Mutating a minibinder against a Motiliproteus GST N-terminal domain protein

The target was a glutathione S-transferase N-terminal domain-containing protein from Motiliproteus.

Target sequence: MKSVRRALGLGVSVLETLVPRNRKRTLKGLSLYHYPACPYCLRVRFAMHRLGVAVECRDIDRRRRWREQLEGEGGKVQVPCLRIAGGDGDVWLYESAAIVDYLQARAREEGR

Starting binder: NKLARELVKEFRELDNIIDEAIEKYGFKSEEVYEIFDEALDEVLGPGGGFEIPDDDDDDDIILHYAKKMKKILKLFKKLIKKIFKKR

Structure prediction before any mutation:
């Protein structure tokens, strides 16, 4: 499966050349827990580019502590997951479509 | 390795189709991206996430991702070629 992992990584690199890089705003208080070879995570990343927004990305394959936080604080090791900082505690939003909906609403709010 | 060879073939064709769209048909990168995003939405649907087991040697996770990506690439090629015919 190492060759399949490599093929997926190359494909993601090709796809990311399509994305305009000069129109991003960083949304504060958000962290995306992701795994780069996952198409569900790619959906969220493409949505961020479509919306012109960026968030801190935490690659759970690179850092054990990101995986541990996702499991211990989020409740399960599932990607993508958006961590939303809040005064009453953080929200751990799973499911790529829900994450996209949240980011879209957030981008509209901040673009006012 | 059969799946890996198929993926490499699909990504080589993807690279060629992107180049053709931009250079021959006058697409902007944003237009190509939007067509690919349509293919993503169709294949992945409204749900979306994958639970990763503690064992990093689980080939079933990678196989799941690869099968999804292959479907996405094939649909993207169909969608973009339809648009080529209209231009």
């Amino acid at each position: 499966m190492k060759s399949v992992r490599r093929a997926l990584g190359l494909g993601v690199s090709v796809l990311e050349t399509l994305v305009p890089r000069n129109r991003k705003r960083t949304l504060k208080g958000l962290s995306l827990y992701h795994y780069p070879a996952c198409p569900y995570c790619l959906r969220v990343r493409f949505a961020m580019h479509r919306l012109g927004v960026a968030v801190e990305c935490r690659d759970i394959d690179r850092r054990r502590r990101w995986r541990e936080q996702l499991e211990g604080e989020g409740g399960k090791v599932q990607v993508p997951c958006l961590r939303i900082a809040g005064g009453d505690g953080d929200v751990w939003l799973y499911e790529s479509a829900a994450i996209v909906d949240y980011l879209q609403a957030r981008a509209r709010e901040e673009g006012r | 390795n059969k799946l890996a060879r198929e993926l490499v073939k699909e990504f080589r064709e993807l690279d060629n189709i992107i180049d053709e769209a931009i250079e021959k048909y006058g697409f902007k990168s944003e237009e190509v991206y939007e067509i690919f995003d349509e293919a993503l939405d169709e294949v992945l649907g409204p749900g979306g996430g994958f639970e990763i087991p503690d064992d990093d040697d689980d080939d079933d996770i990678i196989l799941h991702y690869a099968k999804k990506m292959k479907k996405i690439l094939k649909l993207f090629k169909k969608l973009i070629k339809k648009i080529f015919k209209k231009r």

All structures and binding effects here are model predictions, not experimental findings.

Mutant 1. Predicted affinity after Y33L/Y65F improved, making this the baseline. Tyr33, in the binder's second helix, had hydrogen-bonded to target Arg50 and the Phe46 backbone; leucine gave up those bonds and lay against target Leu18 and Phe46. In the third helix, binder Phe65 kept the tyrosine's contacts with target Tyr35, Ala37, Cys38 and Pro39. Both mutations removed a hydroxyl from largely nonpolar surroundings, which may have helped.

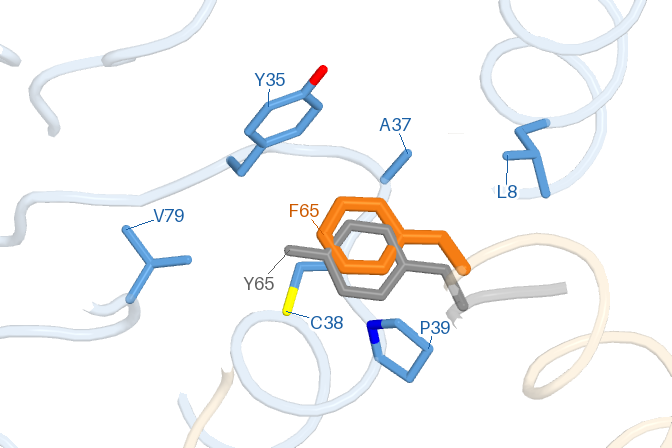
Y65F beside target Tyr35, Ala37, Cys38 and Pro39, with the old side chain gray, the new one orange and the target blue. In every panel, a dashed line is a polar contact in that particular model; the text goes by what most predictions agree on, which may be fewer bonds.

Mutant 2. With L7F/I62L, predicted binding stayed put, as did the baseline. Phe7, in the binder's first helix, only grazed target Ala7, where leucine had met both Ala7 and Leu8. Binder Leu62 kept target Arg5 but lost Val4 and Tyr35. These thinner contacts carried no evident cost.

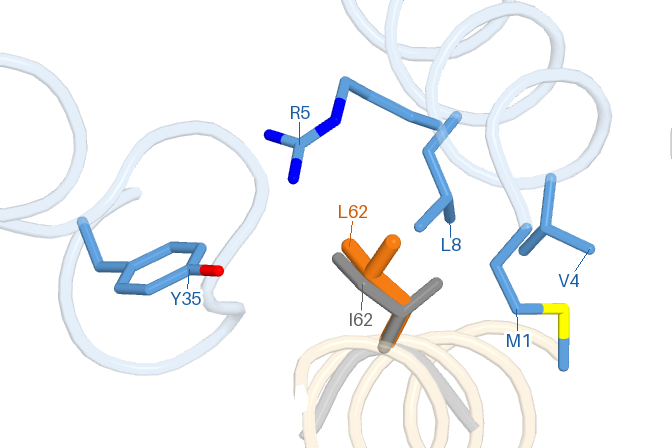
I62L near target Val4, Arg5 and Tyr35.

Mutant 3. Taken as a pair, D15A/L63M appeared binding-neutral in the model and was not kept. Alanine at binder position 15 gave up most of the aspartate's contact with target Val14, while methionine at 63 rested on target Met1 just as leucine had.

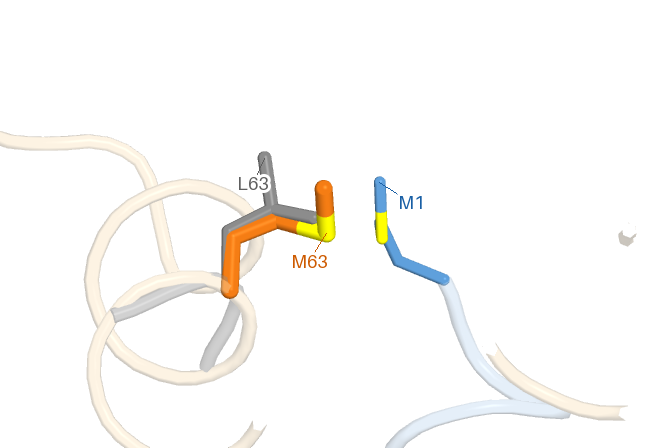
L63M beside target Met1.

Mutant 4. As I read the prediction, L7M/E30Y was a non-event for binding, so the baseline stood. Binder Met7 loosened the contact with target Ala7 and Leu8. Binder Tyr30 lost the glutamate's contact with target Pro20 and only brushed Leu18, so its larger surface went mostly unused.

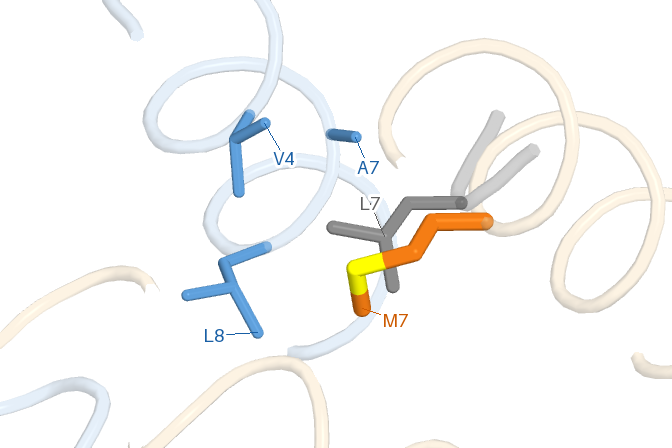
L7M near target Val4, Ala7 and Leu8.

Mutant 5. For G49H/L63W, the predicted outcome was no real change in affinity, and neither mutation was retained. In the binder's loop, His49 reached target Gln78 and hydrogen-bonded to Glu95, both scarcely touched by glycine. Binder Trp63 still met only target Met1. The new bond may merely have replaced bonds to water.

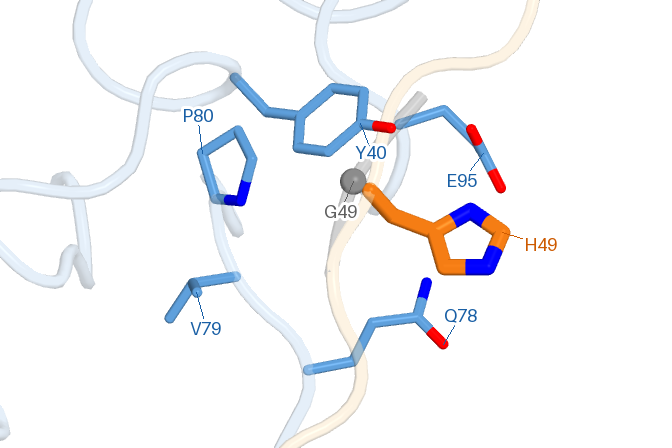
G49H near target Gln78 and Glu95.

Mutant 6. Predicted affinity after I22Y/D37M rose, and this became the baseline. Binder Asp37 had hardly reached target Phe46, whereas methionine lay across Phe46, Ala47 and Arg50. Binder Tyr22 lightly touched target Thr17 and Leu18, where isoleucine had made no lasting contact, and binder Glu34 gained a salt bridge to target Arg50. Replacing a charge with a flexible nonpolar chain beside an aromatic ring plausibly helped, though neither mutation was tested alone.

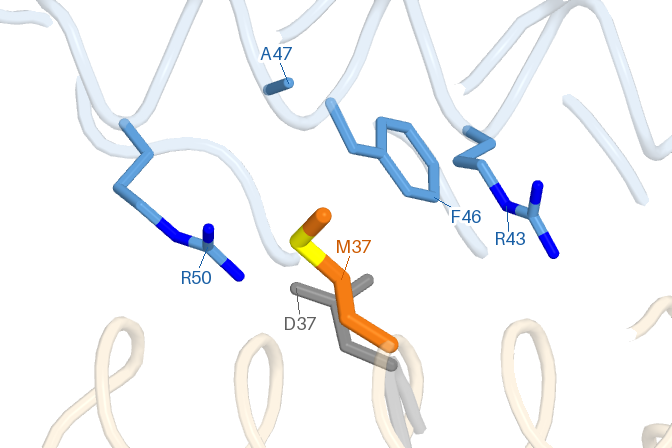
D37M near target Phe46, Ala47 and Arg50.

Mutant 7. With L44F/A66D, predicted binding went down sharply, and the pair was dropped. Binder Phe44 kept target Pro39 and Tyr40, adding a backbone hydrogen bond to the latter, but lost Arg43. Binder Asp66 lost the alanine's contact with target Leu8, and the binder's second helix shed contacts with target Phe46, Ala47 and Arg50. Either a crowding ring or a charge beside leucine could have been responsible.

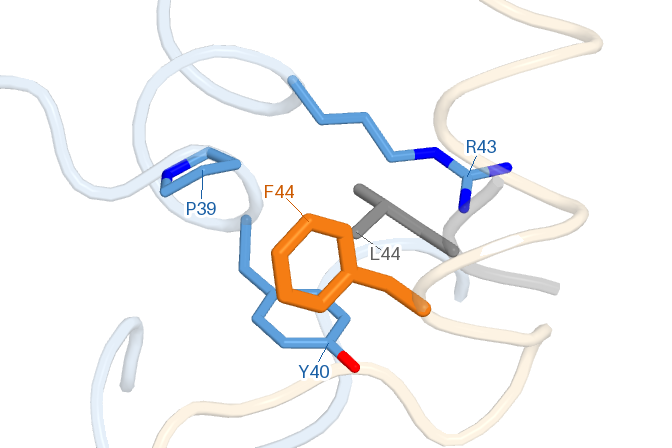
L44F beside target Pro39, Tyr40 and Arg43.

Mutant 8. Taken together, L3N/E42K appeared neutral for predicted binding and left the baseline alone. Binder Asn3 retained little of the leucine's contact with target Val4. Binder position 42 stayed clear of the target with either charge, which probably explains why the reversal was tolerated.

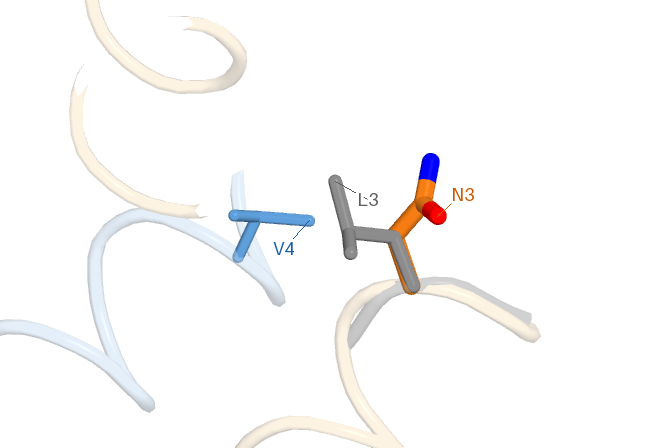
L3N near target Val4.

Mutant 9. To my eye, L33E/D41P was a large predicted loss for binding, and it was discarded. Binder Glu33 put a carboxylate against target Val19, Phe46 and Arg50 without forming a salt bridge. Binder Pro41 gave up the aspartate's salt bridge to target Arg43. Proline also lacks the amide hydrogen that helices use, so it may have distorted the second helix.

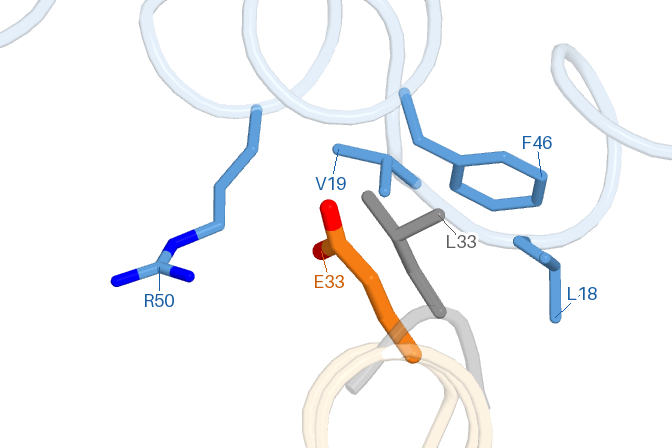
L33E near target Val19, Phe46 and Arg50.

Mutant 10. For V8A/L40F, the prediction was a gain of affinity, giving a new baseline. Binder Ala8 lost the valine's faint contact with target Ala7. At binder position 40, leucine had met target Pro39 and Arg43; phenylalanine met Leu42, Arg43 and Phe46. Binder Leu33 also shifted from target Leu18 toward His49 and Arg50. Fuller filling of a hydrophobic patch by the ring seems the likelier cause, although the mutations were not separated.

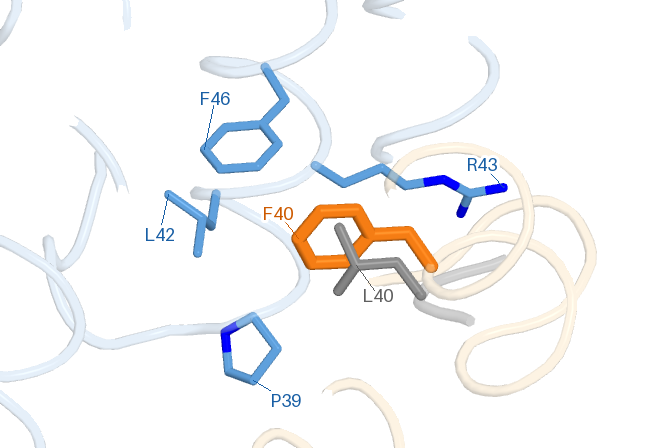
L40F among target Pro39, Leu42, Arg43 and Phe46.

Mutant 11. Predicted affinity after D41P/I61P fell steeply, and the baseline was retained. Binder Asp41 had paired with target Arg43, and binder Ile61 had leaned on target Tyr35. The mutant could not be placed reliably, leaving its contacts unknown. Prolines in two interface helices may have disrupted the binding surface.

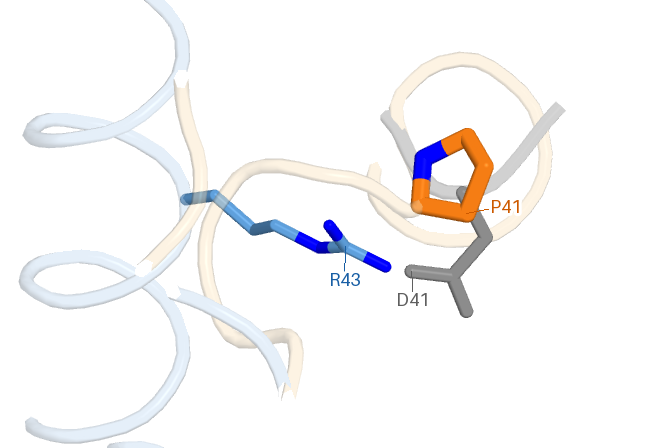
D41P near target Arg43, with the mutant laid onto the baseline's pose.

Mutant 12. With Y22L/L33M, predicted binding went down, so neither mutation was carried forward. Binder Leu22 lost the tyrosine's light touch on target Leu18 and Pro20. Binder Met33 kept target Phe46 and gained Leu18 but left Val19, His49 and Arg50. Being nonpolar was perhaps not enough here, with shape mattering too.

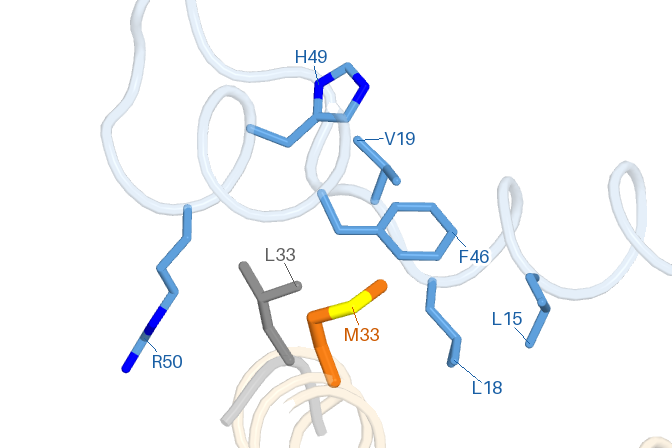
L33M near target Leu18, Val19, Phe46, His49 and Arg50.

Mutant 13. Taken jointly, F11Y/D15I appeared binding-neutral in the model and was set aside. Binder Tyr11 still covered target Gly11 and Leu15 but lost Val12. Binder Ile15 met target Val14, whereas aspartate had met Leu18. The first helix mostly seemed to trade one modest contact for another.

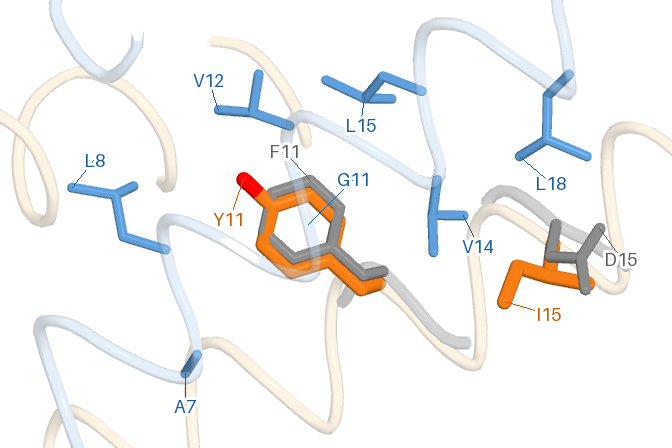
F11Y and D15I near target Gly11, Val12, Val14, Leu15 and Leu18.

Mutant 14. As I see it, I62Y was a predicted gain for binding, and it became the baseline. Binder Ile62 had touched target Val4 and Arg5; tyrosine lay against Arg5 and Tyr35 and hydrogen-bonded to Asp61. Binder Asp56 also gained a salt bridge to target Arg67. This lone mutation earned the credit, probably because the site offered both a surface for the ring and a partner for the hydroxyl.

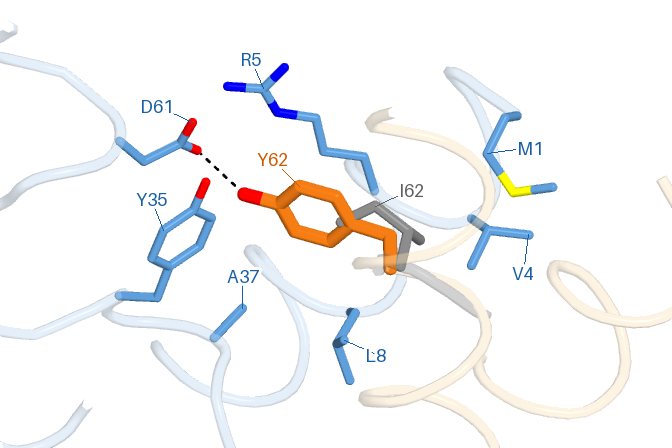
I62Y near target Arg5, Tyr35 and Asp61.

Mutant 15. For D15E, the predicted outcome was essentially unchanged affinity, and aspartate stayed. Both acids at binder position 15 rested on target Leu18, so the extra methylene found no new partner.

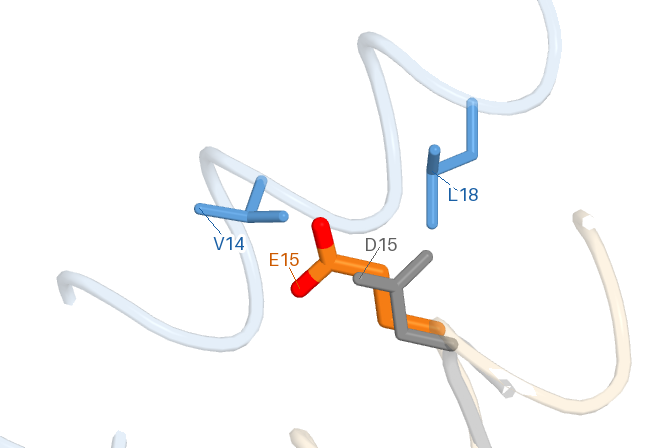
D15E near target Val14 and Leu18.

Mutant 16. Predicted affinity after F65Y was reduced, so phenylalanine stayed. Both rings at binder position 65 contacted target Leu8, Tyr35, Ala37, Cys38 and Pro39, though binder Leu44 lost target Pro39. The restored hydroxyl found no hydrogen-bond partner on the target and probably paid a price for leaving water. This reversal suggested that Y65F had contributed in mutant 1.

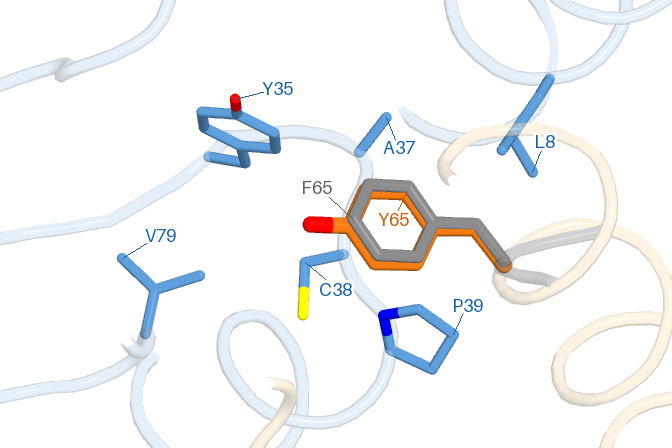
F65Y among target Leu8, Tyr35, Ala37, Cys38 and Pro39.

Mutant 17. With E34D/F40Y, predicted binding dropped a long way, and the baseline held. Binder Asp34 kept the salt bridge to target Arg50. Binder Tyr40 kept target Leu42, Arg43 and Phe46 and added Pro39. These contacts did not explain the loss; a buried hydroxyl or strain from the shorter acid might have been at work.

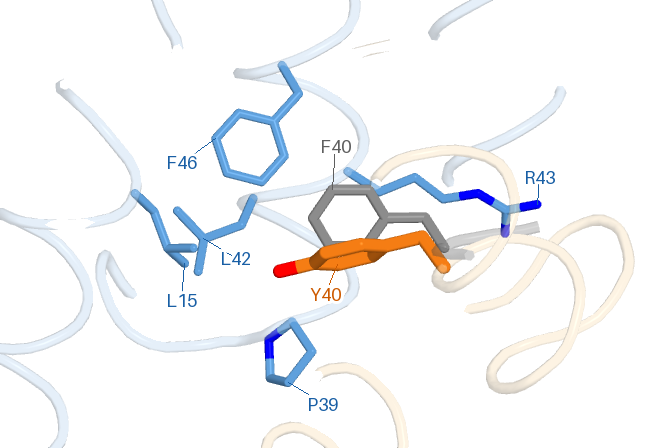
F40Y among target Pro39, Leu42, Arg43 and Phe46.

Mutant 18. Taken as a pair, F11Y/Y62L appeared to disfavor predicted binding and was not kept. Binder Tyr11 held target Gly11 but lost Leu8. Binder Leu62 kept target Arg5 and gained Leu8, but gave up Tyr35 and the hydrogen bond to Asp61. Since F11Y had been tolerated in mutant 13, losing Tyr62 was the likelier cause.

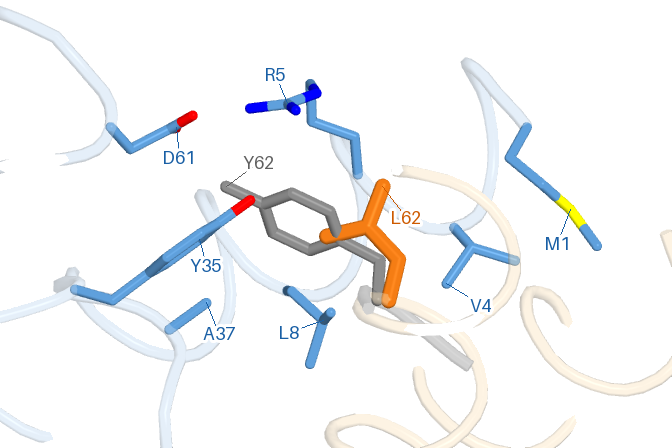
Y62L near target Arg5, Leu8, Tyr35 and Asp61.

The best design was mutant 14, carrying V8A/I22Y/Y33L/D37M/L40F/I62Y/Y65F. It had a confidently modelled interface and was predicted to bind far better than the starting binder.

Final binder: NKLARELAKEFRELDNIIDEAYEKYGFKSEEVLEIFMEAFDEVLGPGGGFEIPDDDDDDDIYLHFAKKMKKILKLFKKLIKKIFKKR

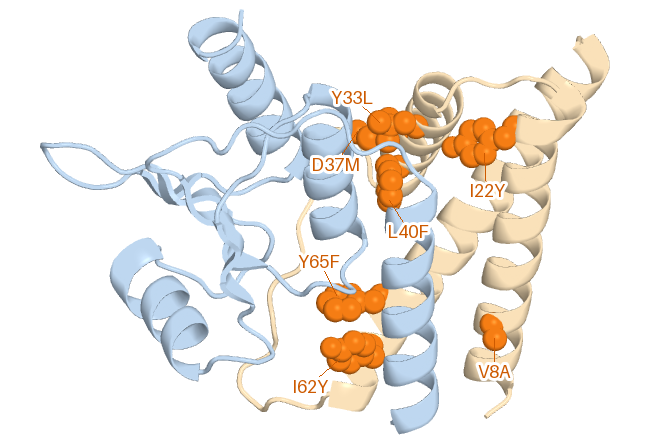
The final complex, with the target pale blue, the binder pale orange and the mutated side chains as orange spheres.

The predictions favored nonpolar side chains from the binder's second helix around target Phe46: Leu33, Phe36, Met37 and Phe40, with Leu44 over target Pro39 and Tyr40. Beside them, binder Glu34 and Asp41 paired with target Arg50 and Arg43, and the loop made backbone hydrogen bonds to target Val77, Val79 and Ser96. The clearest preferences, each isolated by a single mutation, lay in the third helix: phenylalanine at binder position 65, against target Tyr35 and Pro39, and tyrosine at 62, where its hydroxyl could reach target Asp61.

Binder positions 3, 7, 15, 30, 42, 49 and 63 tolerated change without predicted benefit. The predictions argued against a hydroxyl at binder position 65 and, less certainly because those mutations came in pairs, against one at 40, prolines in the interface helices, acids at 33 or 66, methionine at 33 and a bulkier residue at 44.